Designing a minibinder against an rRNA adenine methyltransferase

The target was an rRNA adenine methyltransferase from Bacteroidota, and the sequence used may represent one domain of it. Its binding site was formed mainly by helices, with a few loop residues, and mixed nonpolar side chains with charged ones.

Target sequence: MPFDPTNPVIQLCVKGMEIEAKSPELAKDLFIQAWNLATTDVEKFTAAHYLARQQDSVAEKLDWDLRALQLALQSQDDSLTASYPSLYLNVGKGYEELDDPEQAKSYYQRALSYTHHLPTDGYGKMIKQGIESGLKRLMV

Starting binder, 66 residues: MKEEIKEIKSKLIIAKFFLYELEDSFEQMASDSGADSEIVKEVIDEKESARKRIEKYKKELEELAK

Predicted complex (target, then binder):
Amino acid sequence: MPFDPTNPVIQLCVKGMEIEAKSPELAKDLFIQAWNLATTDVEKFTAAHYLARQQDSVAEKLDWDLRALQLALQSQDDSLTASYPSLYLNVGKGYEELDDPEQAKSYYQRALSYTHHLPTDGYGKMIKQGIESGLKRLMV
Amino acid sequence: MKEEIKEIKSKLIIAKFFLYELEDSFEQMASDSGADSEIVKEVIDEKESARKRIEKYKKELEELAK
Repeated sequence: MPFDPTNPVIQLCVKGMEIEAKSPELAKDLFIQAWNLATTDVEKFTAAHYLARQQDSVAEKLDWDLRALQLALQSQDDSLTASYPSLYLNVGKGYEELDDPEQAKSYYQRALSYTHHLPTDGYGKMIKQGIESGLKRLMV
Repeated sequence: MKEEIKEIKSKLIIAKFFLYELEDSFEQMASDSGADSEIVKEVIDEKESARKRIEKYKKELEELAK
């Protein structure tokens, strides 16, 4: 069972997602609570991933995206391997927005190397296209 | 029964997370590929499918609670 519904970190993340459109500040508070409650690498990864979306600056978002990626890698949880392309993509986008194209390209290339783990549905196609578009933007 | 409820709750959470990920990336993807692209149409269908699964699982949980 990939997401344990009794895990309080998961419950806080779900609640934050549900209210985000109406109350983004309250959603951020719920993700912060999830981060502070988290003890395992997978729990910390989950909280960090959603907290990154609530940051006011690209630099702060990138810092959280880097934490989420590292925590996913540290967890050695095989169920997270399909998330690696999007995690690397998010970091690549952060570096591109901060005008660091060498780092952005490096992270997009690493994201591309994991795309075989993506599902073949619209989600997987969406992530792969995002990576390829990023690489195209950085090549002349 | 308790295991069945737990499994349905897990599926509900997965569907909610999946829909959230699709919605979060949808604007950028539509901008990159054009609003009429095959990928955009496929993701719109996947978002709708996820919404239907969320409603289905909510109803199943309501029935099991009675």

The binder met this site with two helices. Each variant was compared with the parent sequence, meaning the best design up to that point. All structures and binding outcomes were computational estimates, and none was measured.

1. Ile13Val shortened a side chain in the binder's first helix that lay against target Phe3, Pro5, Ile10 and Val14. Versus the parent sequence, the variant was predicted to be about as good a binder. Valine lost Ile10 but kept the other partners, which apparently covered this nonpolar patch well enough. Isoleucine stayed.

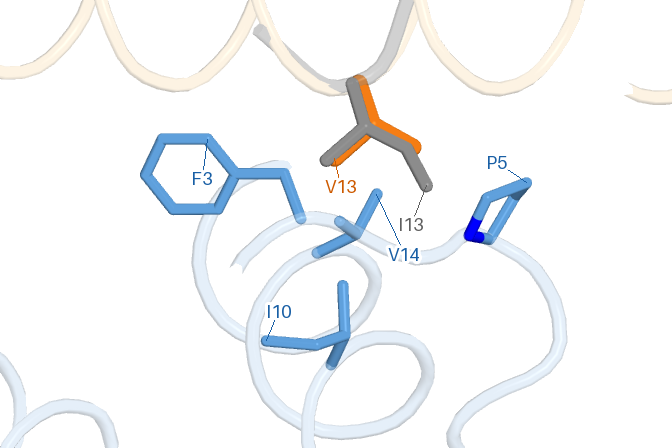
Ile13Val beside target Phe3, Pro5, Ile10 and Val14, with the old side chain gray, the new one orange and target residues blue. Here and below, any dashes link polar atoms that lie close in one sampled model; the discussion ignores those that don't recur across predictions.

2. Glu21Ser replaced a first-helix glutamate that hydrogen-bonded to target His49 and Tyr50 and formed a salt bridge with Arg53. Against the parent sequence, it was expected to lose on binding. Serine only grazed target Tyr50 and Met126, and was probably too short, besides being uncharged, to serve this polar cluster. The change was dropped.

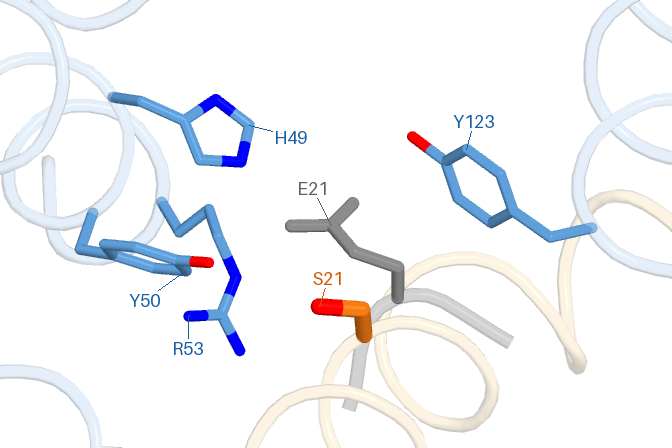
Glu21Ser with target His49, Tyr50, Arg53 and Tyr123.

3. Tyr20Met exchanged a first-helix tyrosine that touched target Met17, Glu20, Tyr50 and Arg53 and hydrogen-bonded to Glu20. The computed call was no real difference. Methionine kept all these partners except Glu20, while binder Glu21 lost its salt bridge. A flexible nonpolar chain seemed an adequate substitute for the ring, but tyrosine remained.

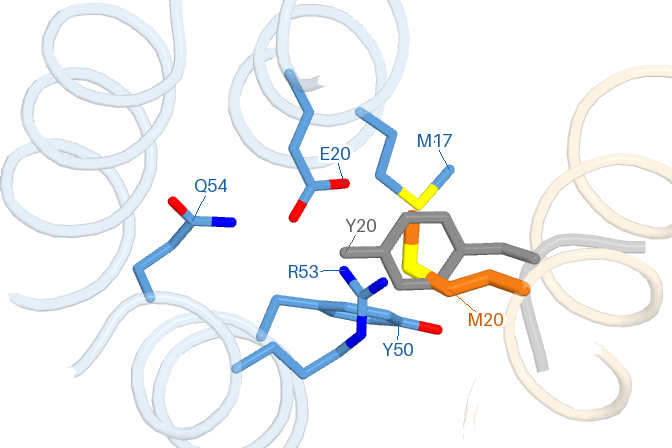
Tyr20Met among target Met17, Glu20, Tyr50 and Arg53.

4. Ser10Asp and Ile39Glu came together. Ser10, in the first helix, had hydrogen-bonded to the backbone of target Phe3, and Ile39, in the second, had rested on target Gln129. The predicted consequence for complex formation was a large loss. Asp10 touched target Pro5, Glu39 found no stable partner, and binder Ile13 slipped off target Ile10 and Val14. Either new charge might have disturbed the packing, and both were discarded.

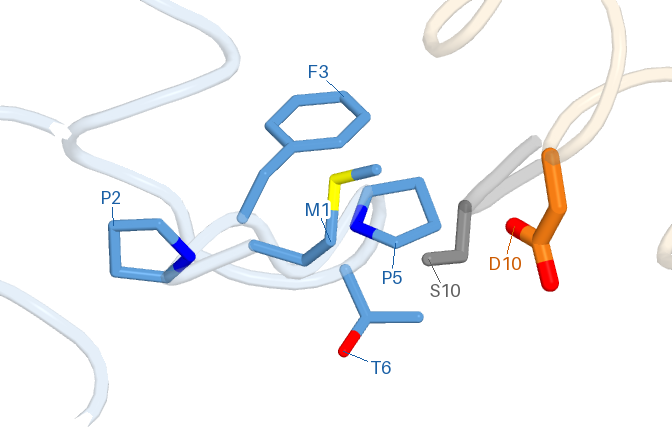
Ser10Asp near target Pro2, Phe3 and Pro5.

5. Leu22Tyr enlarged a first-helix residue that leaned on target Tyr123. The modelled complex held together less tightly than that of the parent sequence. Tyrosine kept that contact and added a hydrogen bond to target Asp121, but binder Tyr20 lost target Glu20 and Tyr50. The bulkier ring may have shifted how the helix sat, and leucine was retained.

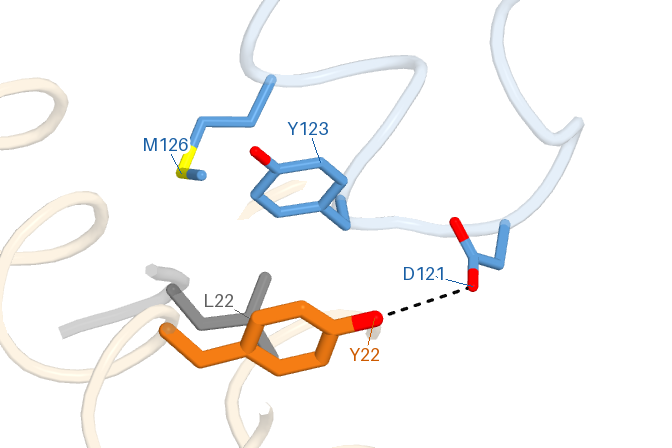
Leu22Tyr with target Asp121, Tyr123 and Met126.

6. Phe17Ile removed a first-helix ring lying among target Phe3, Cys13, Val14 and Met17. The change seemed not to matter for predicted binding. Isoleucine reached only Phe3 and Met17, suggesting that a smaller hydrophobic group could suffice here. The parent sequence kept phenylalanine.

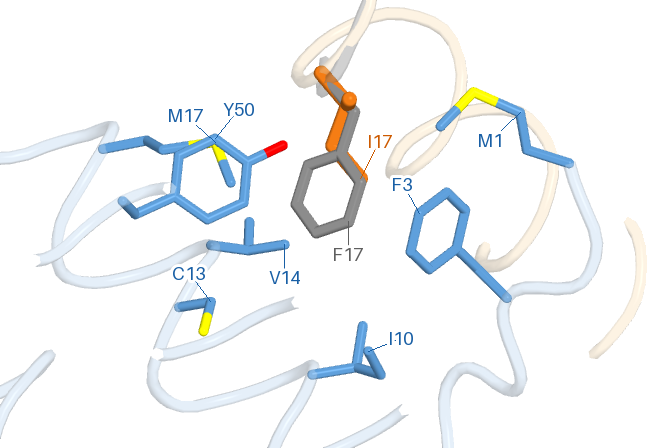
Phe17Ile among target Phe3, Cys13, Val14 and Met17.

7. Asp24His replaced a first-helix aspartate that lay against target Arg53 and formed a salt bridge with it. Versus the parent sequence, this variant was predicted to be the stronger binder. Histidine still touched Arg53 without the bridge. Elsewhere, binder Asp32, Ile39 and Glu42 gained contacts with target Lys93, Met126 and Gly122, respectively, while binder Glu21 lost its hydrogen bond to target Tyr50. A ring may have suited arginine's flat guanidinium group, and removing an acid near target Glu20 may have eased repulsion. His24 was carried forward.

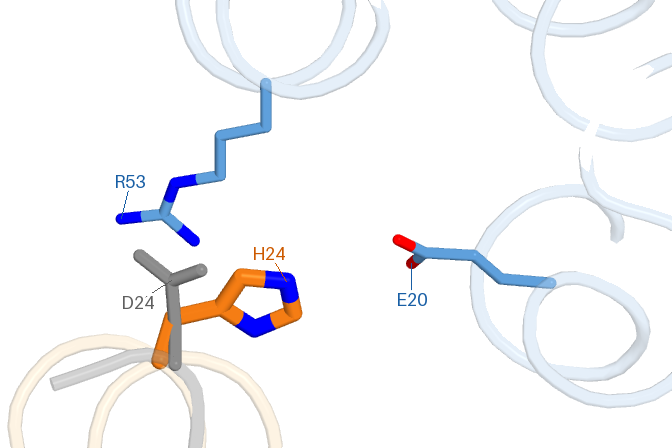
Asp24His beside target Glu20 and Arg53.

8. Ile39Val trimmed a second-helix residue that now touched target Lys125, Met126 and Gln129. Against the parent sequence, it was expected to tie on binding. Valine let go of Gln129, but binder Met29 and Asp36 picked that residue up, perhaps compensating. The change was not adopted.

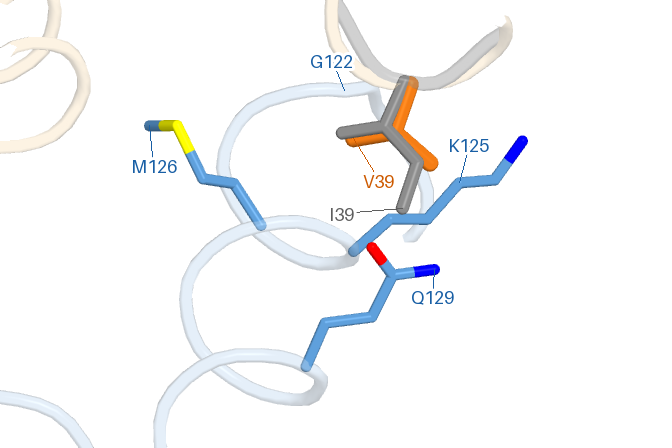
Ile39Val with target Lys125, Met126 and Gln129.

9. Glu21Ser was tried in the His24 background, where the glutamate hydrogen-bonded to target His49 and paired with Arg53. The computed call was worse binding. Serine made a hydrogen bond to target Tyr50, which apparently could not replace the interactions of the longer, charged side chain. Glutamate stayed.

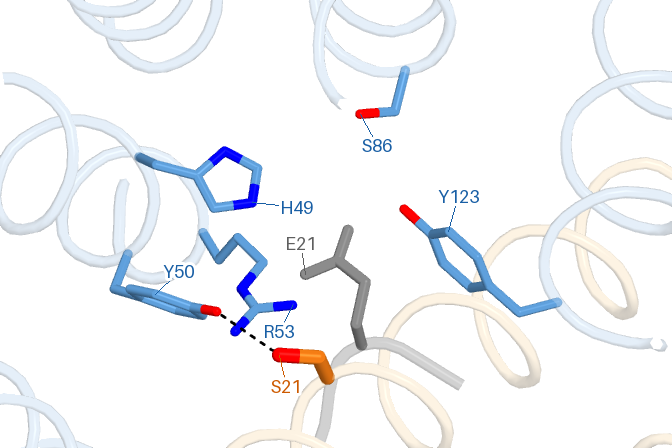
Glu21Ser near target His49, Tyr50, Arg53 and Ser86.

10. Ser10Thr was combined with Glu46Gln. Ser10 now touched target Met1 and hydrogen-bonded to the backbone of Pro2. Glu46, in the second helix, bonded to the backbone of target Gly122 and Tyr123 but sat close to the likewise negative Asp121. The predicted consequence for complex formation was a gain. Gln46 preserved the backbone bonds and added a hydrogen bond to Asp121, whereas Thr10 merely brushed target Phe3 and Pro5. Relief of charge repulsion was a plausible reason, although the pairing prevented crediting either change alone. Both entered the parent sequence.

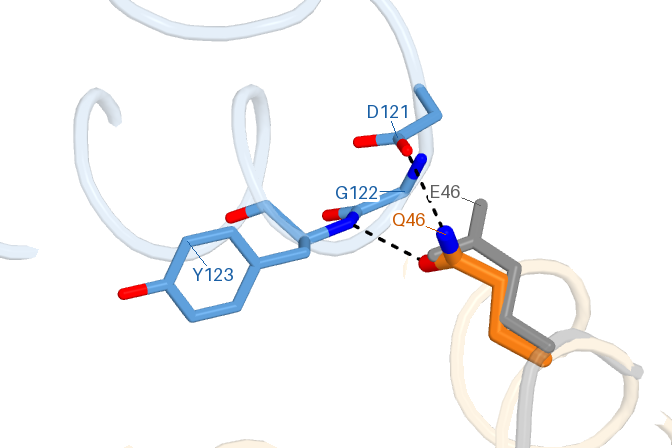
Glu46Gln with target Asp121, Gly122 and Tyr123.

11. Lys16Arg and Glu42Asp altered a salt bridge on each helix. Lys16 had paired with target Glu18, and Glu42 with target Lys125, while also bonding to the backbone of Gly122. The modelled complex was about as tight as before. Both bridges survived, although Asp42 lost Gly122, so charge may have mattered more than exact shape. Neither change was kept.

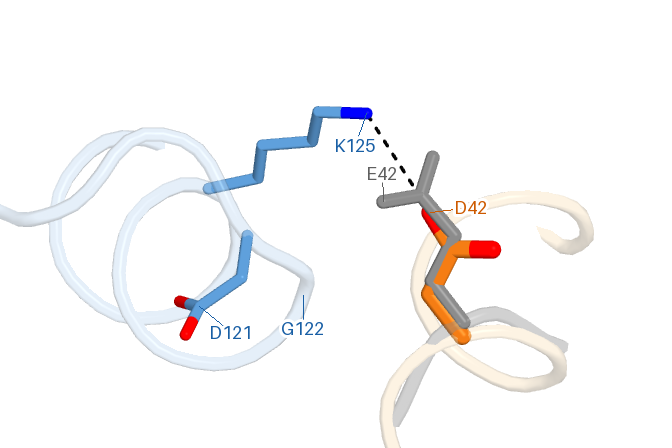
Glu42Asp near target Asp121, Gly122 and Lys125.

12. Ile13His came with Gln46Glu. Ile13 had covered target Phe3, Pro5, Ile10 and Val14, and Gln46 had hydrogen-bonded to target Asp121 and the adjoining backbone. The pair seemed to hurt predicted binding. Histidine touched only Phe3 and Val14, and Glu46 put a negative charge back beside Asp121. Poorer packing, renewed repulsion or both could have been responsible, and the variant was set aside.

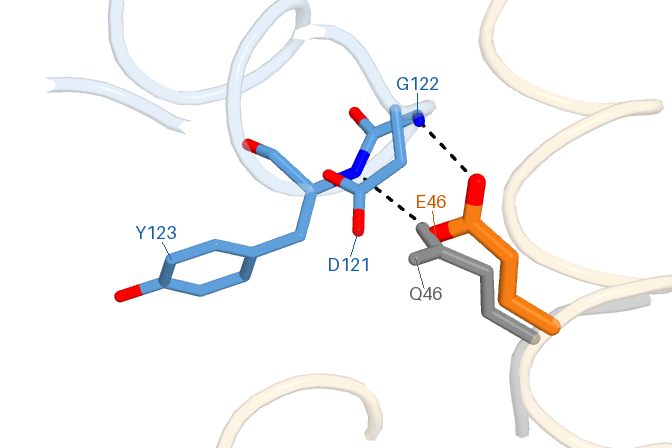
Gln46Glu beside target Asp121, Gly122 and Tyr123.

13. Asp32Tyr changed a binder loop residue that by now had no consistent contact with the target. Versus the parent sequence, the variant was predicted to bind about equally well. Tyrosine lay against target Arg137 and hydrogen-bonded to it, so the contacts did not explain the lack of benefit. Aspartate remained.

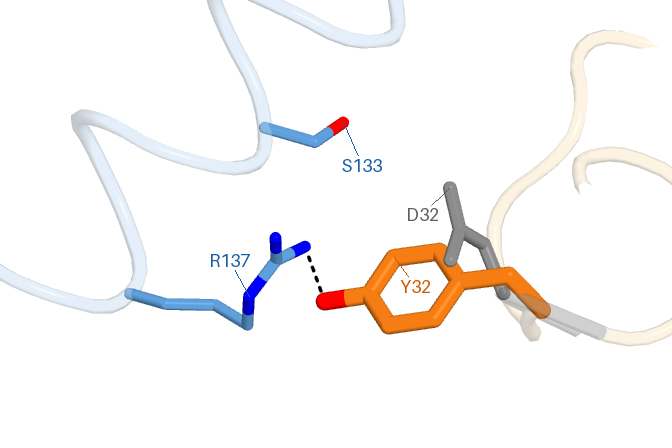
Asp32Tyr with target Ser133 and Arg137.

14. Phe18Leu replaced a first-helix ring that rested on target Tyr123. Against the parent sequence, the expected result was a tie. Leucine made no lasting target contact, which suggested that the aromatic pairing contributed little. The parent sequence was unchanged.

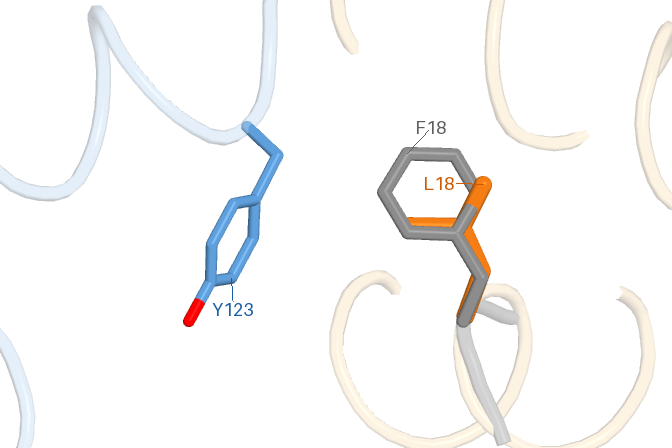
Phe18Leu beside target Tyr123.

15. Ala35Ser added a hydroxyl to a binder loop residue that only skimmed target Gln129. The computed call was no appreciable difference. Serine was just as peripheral, and a new backbone hydrogen bond from binder Asp36 to Gln129 brought no evident advantage. Alanine stayed.

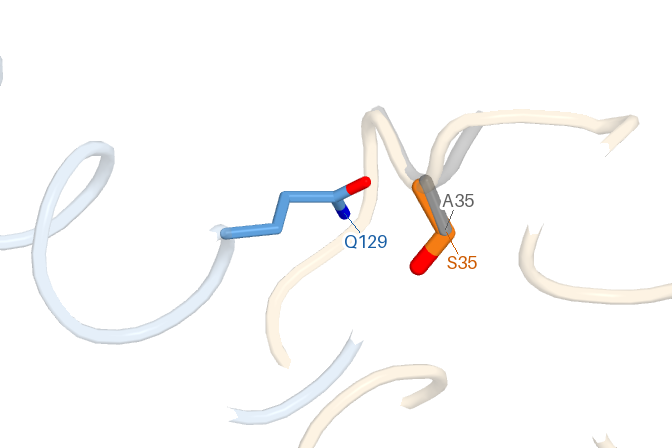
Ala35Ser near target Gln129.

16. Gln46Asn shortened the second-helix amide that hydrogen-bonded to target Asp121 and the backbone of Gly122 and Tyr123. The modelled complex was less tight than that of the parent sequence. Asparagine kept the backbone bonds but lost the bond to Asp121, and binder Glu42 came away from Gly122. Glutamine's extra methylene probably let it reach all its partners at once, and it was retained.

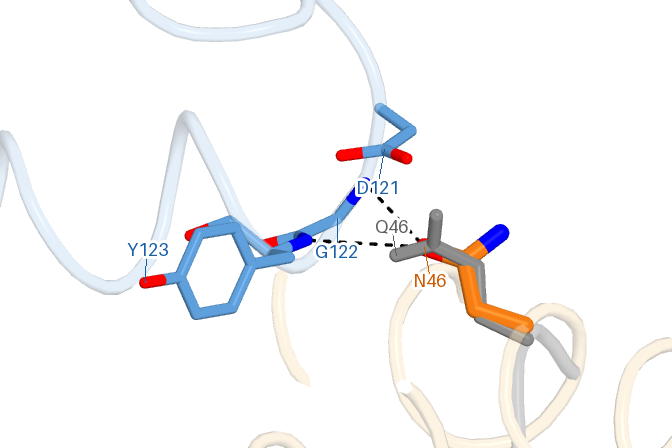
Gln46Asn with target Asp121, Gly122 and Tyr123.

17. Glu21Asp and Leu22Tyr changed neighbours in the first helix. Glu21 had engaged target His49 and Arg53, and Leu22 had touched target Tyr123. The predicted consequence for complex formation was a loss. Asp21 kept the salt bridge but hydrogen-bonded to target Tyr50 instead of His49, while Tyr22 stayed on Tyr123. Since Leu22Tyr had already fared worse alone, the shorter acid could not be assigned the blame. Both changes were dropped.

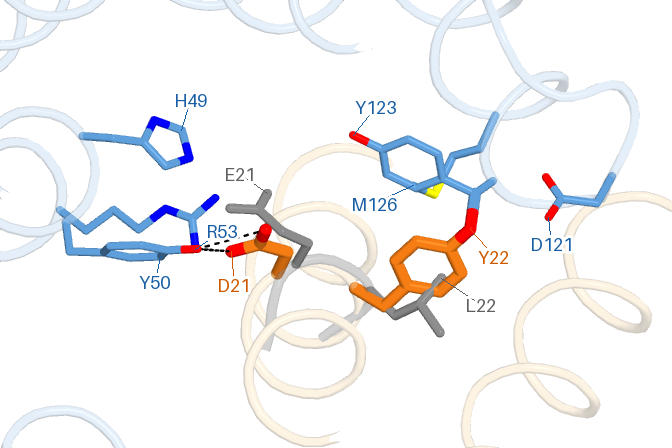
Glu21Asp and Leu22Tyr among target His49, Tyr50, Arg53 and Tyr123.

18. Ile13Arg put a long, basic side chain where isoleucine met target Phe3, Pro5, Ile10 and Val14. In the prediction, this seemed to hurt binding. Arginine hydrogen-bonded to the backbone of target Asp4 and Pro5 but lost Phe3. Those bonds probably did not repay the cost of placing a charge on a nonpolar patch, and isoleucine remained.

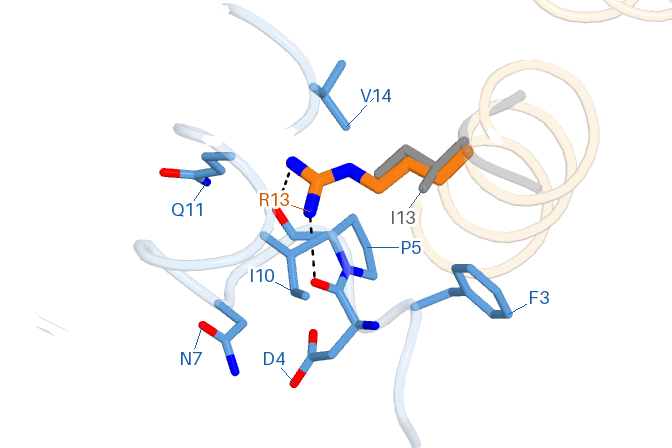
Ile13Arg with target Phe3, Asp4, Pro5, Ile10 and Val14.

19. Met29Phe introduced a ring late in the first helix, where methionine lay against target Met126. Versus the parent sequence, the variant was predicted to be the stronger binder. Phenylalanine spanned target Met126 and Gln129, and binder Asp36 gained a backbone hydrogen bond to Gln129. That bond had also appeared in variants that tied, so the broad, rigid ring was the likelier explanation. Phe29 was kept.

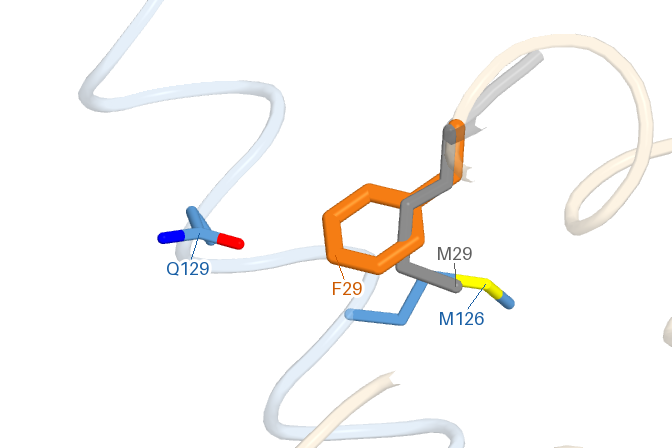
Met29Phe beside target Met126 and Gln129.

The best design overall carried Ser10Thr, Asp24His, Met29Phe and Glu46Gln. It was predicted to bind far better than the starting binder, and its interface was modelled with confidence.

Final binder: MKEEIKEIKTKLIIAKFFLYELEHSFEQFASDSGADSEIVKEVIDQKESARKRIEKYKKELEELAK

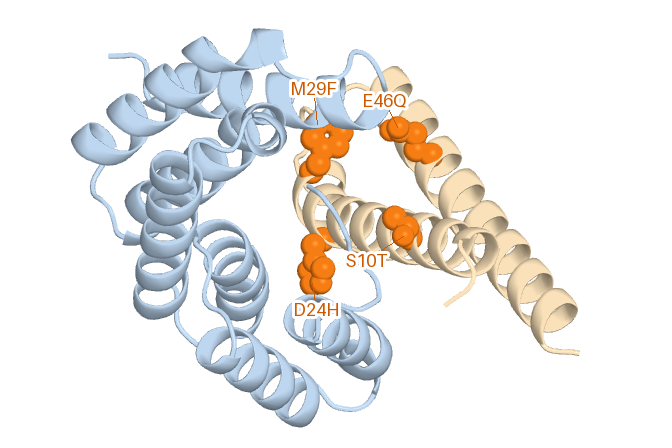
The whole final complex, with the target pale blue, the binder pale orange and side chains that differ from the start as orange spheres.

Taken together, the predictions favored a binder that covered two nonpolar regions and matched the polar groups around them. At the patch formed by target Phe3, Pro5, Ile10, Val14 and Met17, they favored isoleucine or valine at binder position 13 and accepted phenylalanine or isoleucine at 17. Around target Tyr123, Met126 and Gln129, they preferred leucine to tyrosine at binder position 22 and phenylalanine to methionine at 29, with either isoleucine or valine at 39.

Among the binder's polar positions, the predictions favored glutamate at 21, long enough to reach target His49 and Arg53, and histidine over aspartate at 24, which in the final model touched Arg53 and hydrogen-bonded to target Glu20. At 46 they favored glutamine, a neutral amide able to reach both target Asp121 and the adjoining backbone. A base at binder position 16 and an acid at 42 maintained salt bridges to target Glu18 and Lys125, while binder positions 18, 20, 32 and 35 tolerated the changes tried.

The choices that the predictions argued against were arginine at binder position 13, serine at 21, tyrosine at 22 and asparagine at 46. On the less certain evidence of paired changes, they also discouraged acids at 10 and 39 together, and histidine at 13 combined with an acid facing target Asp121.